User: The target is a tRNA/rRNA methyltransferase SpoU type domain-containing protein from Alphaproteobacteria.

Target sequence: MKNLKQTFQKYNIPQNAIGIYGQHPCKSALLNTNRNFFLLCTTKHKIDYWKQFLSLQNINLKIALFEPSELDIITSSNNHQNIVLYVSKIYRKSLIEYLRNINQPNQKIVILDQLTDPQNVGSIIRSAFAFNFDAVCLLRNNSPTETPALIKASAGEIENINIIELGNLVQEIKLLKKK

Starting binder: SDDDARLVKIVRIGPKPDYDIVDATEDGRFILRDEDGNEREVSVKALLSVKEDKVYDISVETFLLLMKKAKEEAQ

Structure prediction before any mutation:
Amino acid sequence: MKNLKQTFQKYNIPQNAIGIYGQHPCKSALLNTNRNFFLLCTTKHKIDYWKQFLSLQNINLKIALFEPSELDIITSSNNHQNIVLYVSKIYRKSLIEYLRNINQPNQKIVILDQLTDPQNVGSIIRSAFAFNFDAVCLLRNNSPTETPALIKASAGEIENINIIELGNLVQEIKLLKKK
Amino acid sequence: SDDDARLVKIVRIGPKPDYDIVDATEDGRFILRDEDGNEREVSVKALLSVKEDKVYDISVETFLLLMKKAKEEAQ
């Protein structure tokens, strides 16, 4: 039975990579050009589907075959839908970096203040995207960790919204309002 | 000021409820009450609009409830 450590060594996956699971979260992540893709793990039943998806997206990515029970173990989930995708974590922009790259004067921003529960954070991200918020801001300290659970709770929408990391909340709110 | 000035709507969501929804009107406005008993009105449209320059401090539960209501109204 393949284990996570042997897979990381075999495919030269960076230690800070994250294993996204579930069909919709993985499809959303594969469409995010701000992630590096390292490995797609799937089952024999699903491999032709994922080969076709990667081909249609013009993505050159190795596919590894796993048994469903092996995917149960590496995800600690029975809800992986026979797909695990190893990718880089989302790059979190600084506020100054974000503001230099916007081309619209109006901004709608959500700030997560000391929220770490992945279900709540995921639900907020889903709602923020659905109602056209431009970015979600996280505090450098006491912010949610990007985990497979958070990504799945966002239903893939974490891939589609700008993520900003804030240092000093008071100072950075001033920058948002007056710049 | 210059031409690149921004209008920003900021919704700050924290773990503690700072405002409770205590009423709703027939025209879709909600009454929020803070810990001191002060009330204000908000609609889903006003909450999502950049017309106000106020930071909106709300709880997770209140934000998700308002967004669920907005989603139901859009259907």
């Amino acid at each position: 039975m393949k284990n996570l450590k042997q897979t990381f060594q075999k495919y030269n996956i960076p230690q800070n990579a994250i294993g996204i699971y579930g069909q919709h979260p993985c499809k959303s992540a594969l469409l995010n050009t701000n992630r590096n893709f390292f490995l797609l793990c799937t089952t024999k039943h699903k491999i032709d589907y994922w080969k076709q998806f990667l081909s249609l997206q013009n993505i050159n990515l190795k596919i590894a075959l796993f048994e469903p029970s092996e995917l149960d173990i590496i995800t600690s989930s029975n809800n992986h839908q026979n797909i695990v995708l190893y990718v880089s974590k989302i790059y979190r922009k600084s506020l100054i970096e974000y503001l230099r790259n916007i081309n619209q004067p109006n901004q709608k921003i959500v700030i997560l203040d000391q929220l770490t529960d992945p279900q709540n954070v995921g639900s907020i991200i889903r709602s923020a995207f659905a109602f056209n918020f431009d970015a979600v801001c996280l505090l450098r300290n006491n912010s949610p960790t990007e985990t497979p659970a958070l990504i799945k709770a966002s239903a893939g929408e974490i891939e589609n919204i700008n993520i900003i990391e804030l240092g000093n909340l008071v100072q950075e709110i001033k920058l948002l309002k007056k710049k | 000021s210059d031409d690149d000035a921004r209008l920003v709507k900021i919704v700050r969501i924290g773990p503690k409820p700072d405002y409770d929804i205590v009423d709703a009107t027939e025209d879709g406005r909600f009454i929020l009450r803070d810990e001191d008993g002060n009330e204000r009105e908000v609609s889903v449209k006003a909450l999502l609009s950049v017309k106000e320059d106020k930071v909106y401090d709300i709880s997770v539960e209140t934000f998700l409830l308002l967004m669920k209501k907005a989603k139901e109204e859009a259907q």

Expert: All structures and binding effects here are model predictions, so experiments might show something different.

User: With the starting binder as the reference, what does F63L do? Phe63, in its second helix, touches target Ile124 and Ser127.

Expert: It is predicted to impair binding severely, and the mutant has no reliable placement on the target. Leucine is still hydrophobic, but probably cannot fill the space the ring occupies.

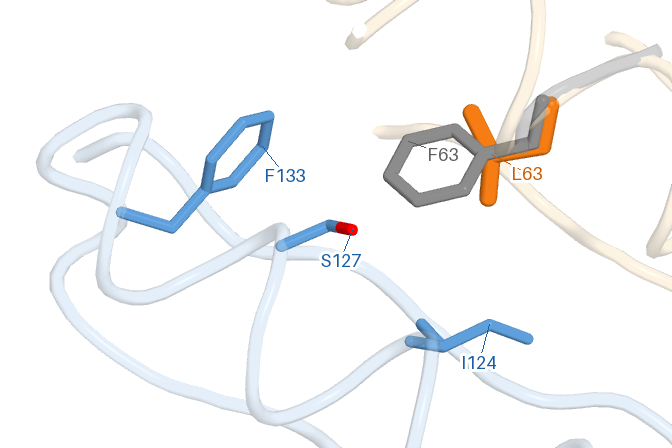
F63L beside Ile124, Ser127 and Phe133, with the old side chain gray, the new one orange and target residues blue. Each close-up shows one of several predicted models, with close polar atoms joined by dashes; only those that persist from model to model count as bonds in the text.

User: And I13F+F63M? Besides Phe63, this changes Ile13, which sits in the binder's first strand against target Val110, Leu115 and Ile124, with backbone hydrogen bonds to Ile111 and Asp113.

Expert: This mutant comes out far behind in the prediction, with an uncertain binding mode. Phenylalanine may crowd the strand, or methionine may substitute poorly for the ring.

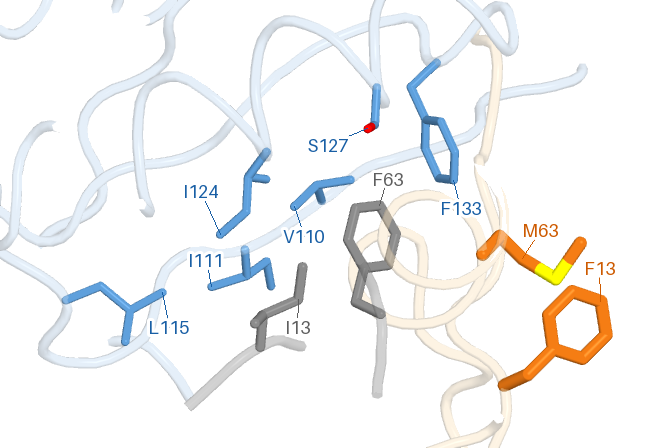
I13F+F63M, overlaid on the reference pose, near target Val110, Leu115, Ile124 and Ser127.

User: What about V8A+I10K, in that same strand? Val8 contacts target Gln107, and Ile10 meets Ile111 and Leu176.

Expert: The pair is computed to be highly unfavorable, and no dependable complex emerges. A charge among hydrophobic neighbors is a plausible cause, though trimming Val8 could also matter.

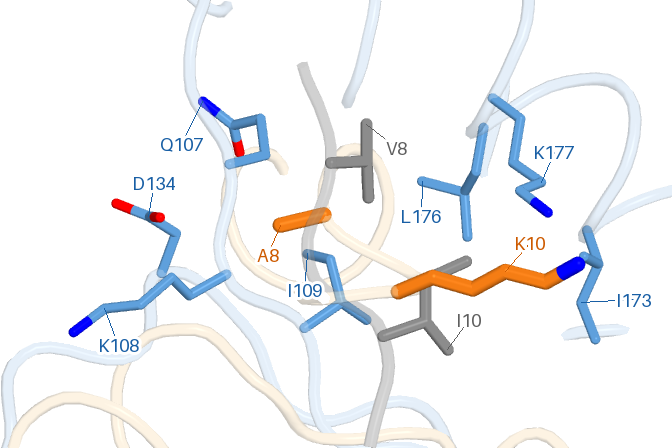
V8A+I10K, overlaid on the reference pose, near target Gln107, Ile109, Ile173 and Leu176.

User: How does V50W+F63L fare? Val50, in a binder loop, rests against target Lys108, and Phe63 against Ile124 and Ser127.

Expert: It underperforms badly in silico and has no trustworthy pose. F63L does that alone, so little can be concluded about the tryptophan.

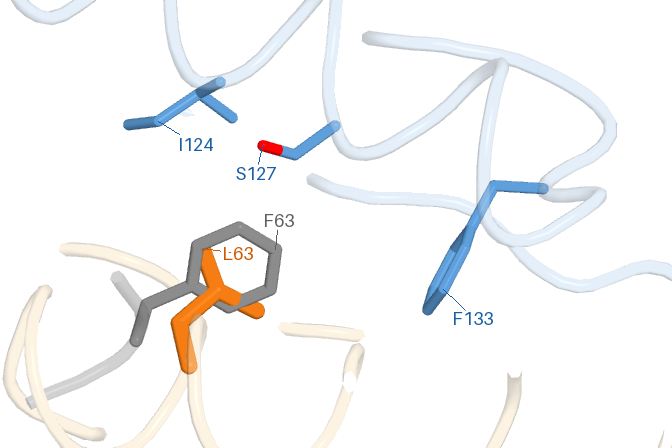
The F63L replacement of this mutant, with target Ile124, Ser127 and Phe133.

User: What happens with A70L? Ala70, late in the binder's second helix, touches target Phe131.

Expert: The predicted effect is negative. Leucine still meets Phe131, and binder Arg6 and Leu7 gain hydrogen bonds to the target backbone or through their own, but Pro15 loses target Leu115. The extra bulk may nudge the binder out of position.

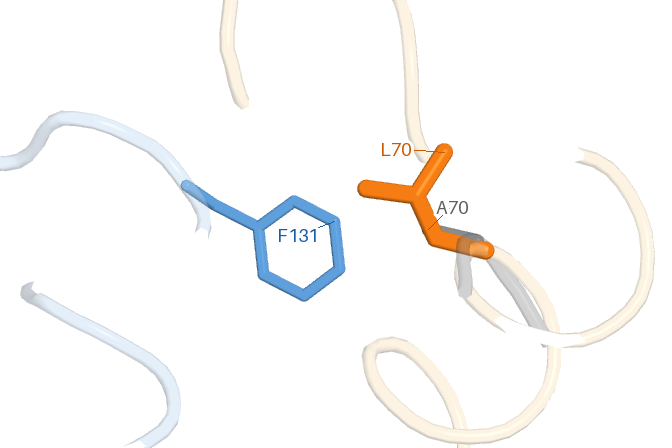
A70L next to target Phe131.

User: And G14A+L64F? The binder's loop residue Gly14 grazes target Asp113 and Leu115, while Leu64, in the second helix, contacts Ser123.

Expert: Predicted binding is essentially unchanged, so the reference stays. Ala14 remains marginal, while Phe64 reaches target Asn120, Ser123 and Ile124. There seems to be room for a ring, but broader contact brings no net gain here.

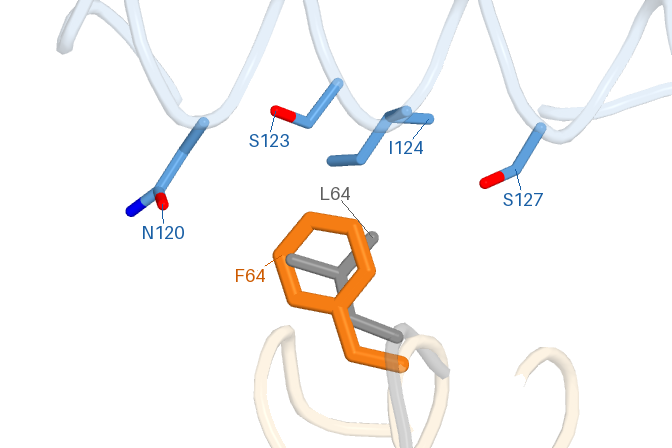
L64F among target Asn120, Ser123, Ile124 and Ser127.

User: What does M67V do? Met67 lies on that helix, facing target Ser127 and Phe131.

Expert: It comes out behind in the prediction. Valine keeps both partners and binder Asp53 gains a salt bridge to target Lys177, but Pro15 loses target Leu115. Short, beta-branched valine likely suits both the helix and this surface less well than flexible methionine.

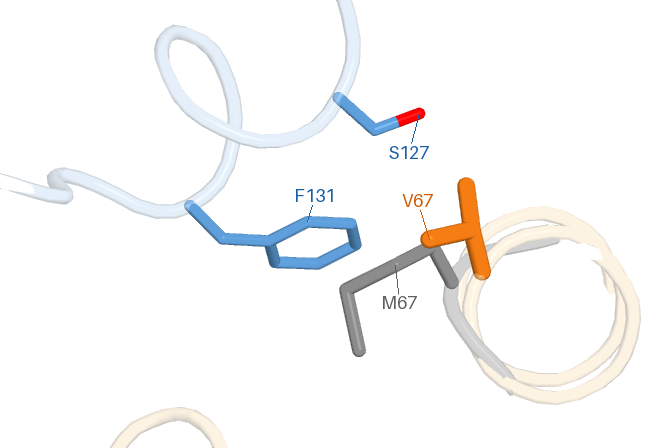
M67V facing target Ser127 and Phe131.

User: How about I13M+A70I? Binder Ile13 nestles among target Val110, Leu115 and Ile124, and Ala70 adjoins Phe131.

Expert: The predicted effect is strongly negative, with no clear docking arrangement. Methionine may fit the hydrophobic patch poorly, and isoleucine may crowd Phe131, but their shares cannot be separated.

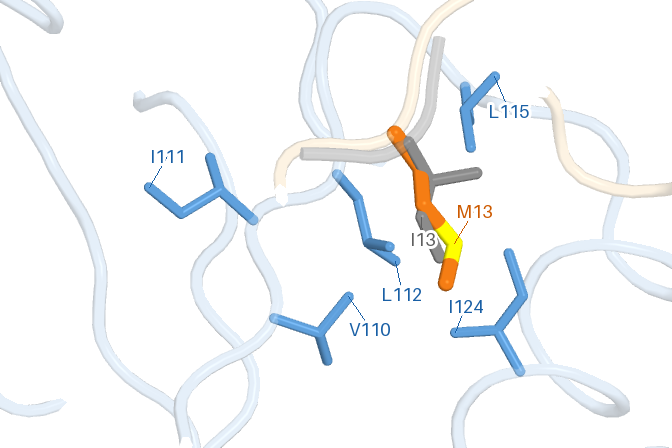
I13M near target Val110, Ile111, Leu115 and Ile124.

User: And F63D, at the binder ring that contacts target Ile124 and Ser127?

Expert: It is computed to be very unfavorable, leaving the pose unresolved. Aspartate removes the ring and puts a charge beside Ile124, where shedding water is probably costly.

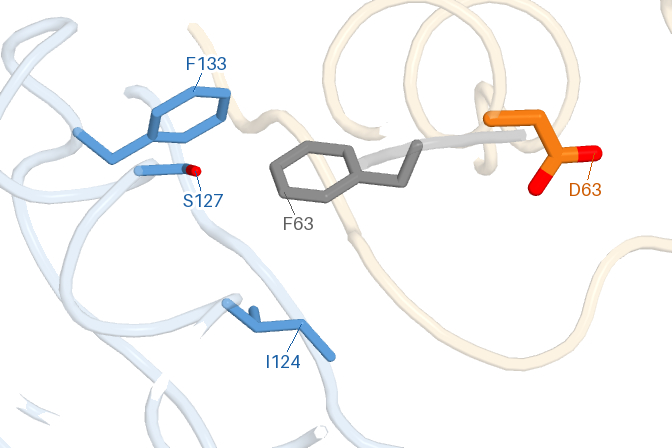
F63D, overlaid on the reference pose, with target Ile124, Ser127 and Phe133.

User: What about L48A+F63L? Along with Phe63, this changes Leu48 in the binder's first helix, which touches target Phe131 and Phe133 and hydrogen-bonds through its backbone to Lys108.

Expert: The mutant falls far behind in the prediction and cannot be placed with confidence. Alanine would cover less of those rings, but F63L suffices to explain the result.

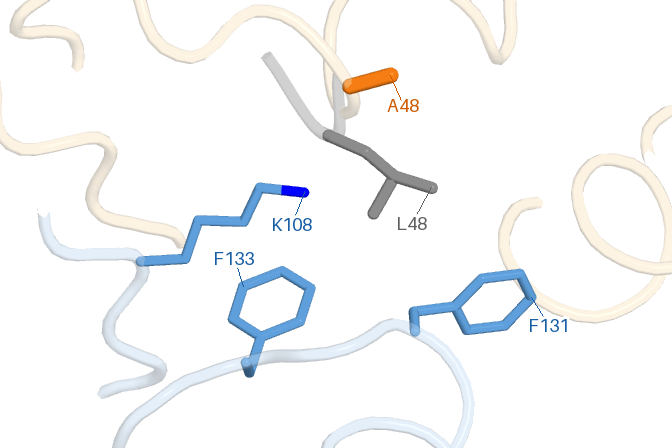
L48A near target Lys108, Phe131 and Phe133.

User: How does I10L+L64R do? Binder Ile10 contacts target Ile111 and Leu176, and Leu64 contacts Ser123.

Expert: It is predicted to impair binding greatly. Leu10 keeps Leu176 but trades Ile111 for Ile109, Arg64 hydrogen-bonds to target Asn120 instead of lying against Ser123, and binder Arg6 loses its side-on contact with target Lys179. Altered strand packing or the new charge could be responsible.

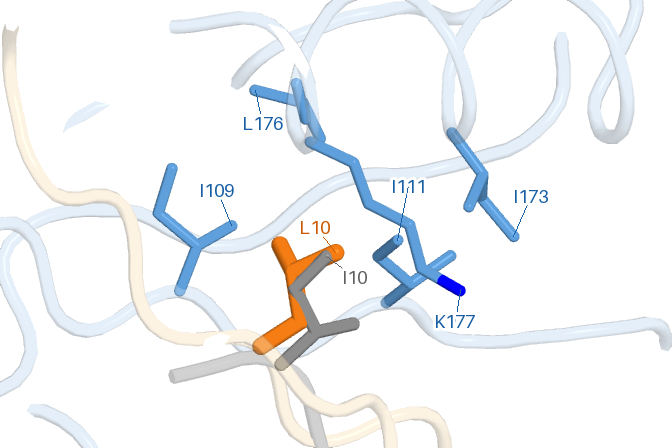
I10L among target Ile109, Ile111, Ile173 and Leu176.

User: And G14R? Binder Gly14 only brushes target Asp113 and Leu115.

Expert: It outperforms the reference in silico and takes its place. Arg14 lies against Asp113, binder Val8 and Ile10 reach target Lys177 and Ile173, and Leu7 gains a backbone hydrogen bond to target Asn106. A long, positive side chain plausibly suits the acidic Asp113, although no salt bridge between them is modelled.

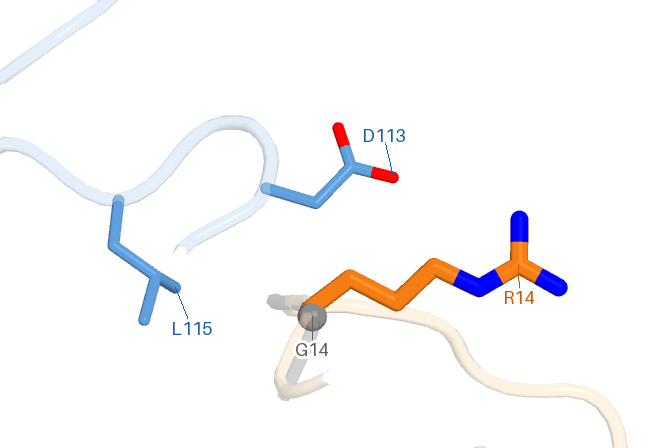
G14R beside target Asp113 and Leu115.

User: What does A70V+K71Y do on that background? In the binder's second helix, Ala70 touches target Phe131 and Lys71 hardly reaches it.

Expert: The pair is computed to be unfavorable. Val70 keeps Phe131, Tyr71 stays peripheral, and binder Val8 loses target Lys177. This fits a preference for a small residue at 70, though tyrosine may contribute.

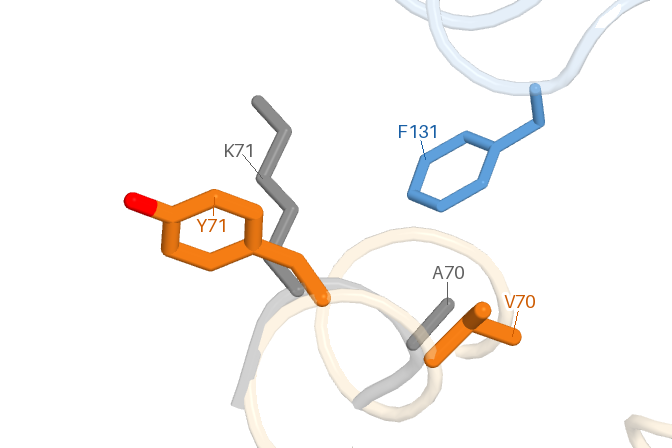
A70V+K71Y near target Phe131.

User: And A5G? Ala5, in the binder's opening loop, skims target Asn106 and Lys179.

Expert: The predicted effect is neutral, and the reference is retained. Gly5 only skirts target Pro105 and Lys179, suggesting that the methyl group matters little.

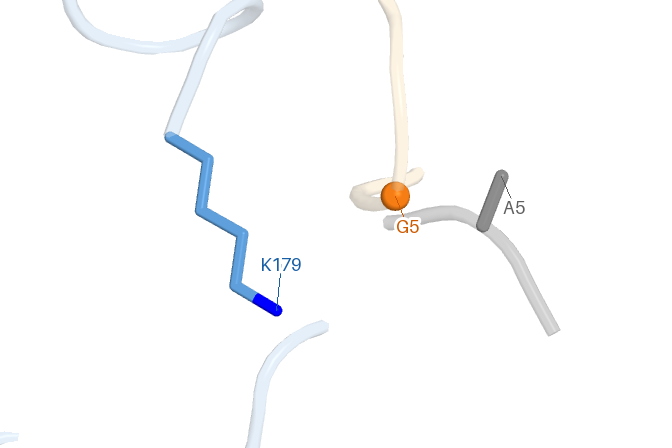
A5G near target Lys179.

User: What about D53T+V60P? In the reference, loop residue Asp53 forms a salt bridge with target Lys177, and Val60, in the second helix, contacts target Leu115, Asn120 and Ile124.

Expert: It is predicted to improve binding and becomes the reference. Thr53 touches Lys177 without the salt bridge, and Pro60 keeps only Leu115. Binder Val8 also loses target Lys177, and Phe63 loses Ser127. These losses do not explain the gain. Proline might stiffen the beginning of the helix, but neither replacement is assessed alone.

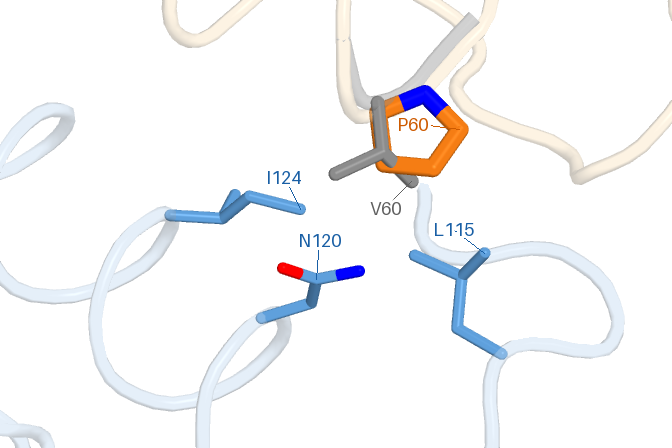
V60P near target Leu115, Asn120 and Ile124.

User: Which design is best overall?

Expert: The one carrying G14R+D53T+V60P, which comes out far ahead of the start in the prediction and has a confidently modelled interface.

Final binder: SDDDARLVKIVRIRPKPDYDIVDATEDGRFILRDEDGNEREVSVKALLSVKETKVYDISPETFLLLMKKAKEEAQ

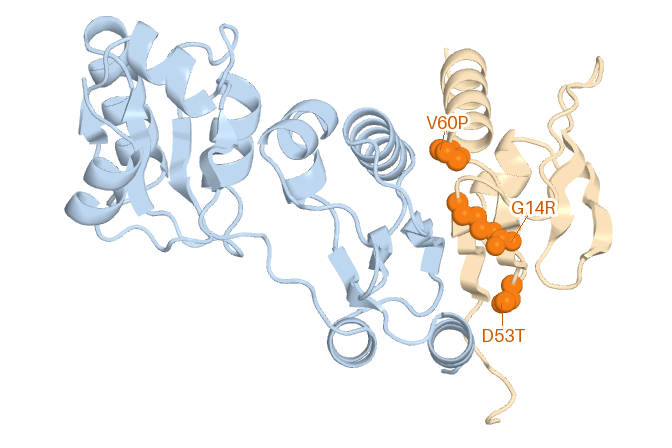
The final complex, with the target pale blue, the binder pale orange and side chains that differ from the start as orange spheres.

User: What does this target want from a binder?

Expert: The predictions favor a strand whose residues 7, 9, 11 and 13 pair through the backbone with target Gln107 to Asp113. Isoleucines at binder positions 10 and 13 cover the flanking hydrophobic patches, although both are only varied in combination. Near target Asp113, arginine is favored at 14, and binder Arg12 supplies a salt bridge.

Against target Ile124, Phe131 and Phe133, the predictions favor nonpolar binder side chains: above all Phe63, then Met67 and a small Ala70, with Leu48 alongside. Thr53 and Pro60 are favored as a pair, while position 5 appears tolerant.

They argue against losing the ring at 63, shortening 67 to valine or enlarging 70, and more tentatively against charges at 10 or 64.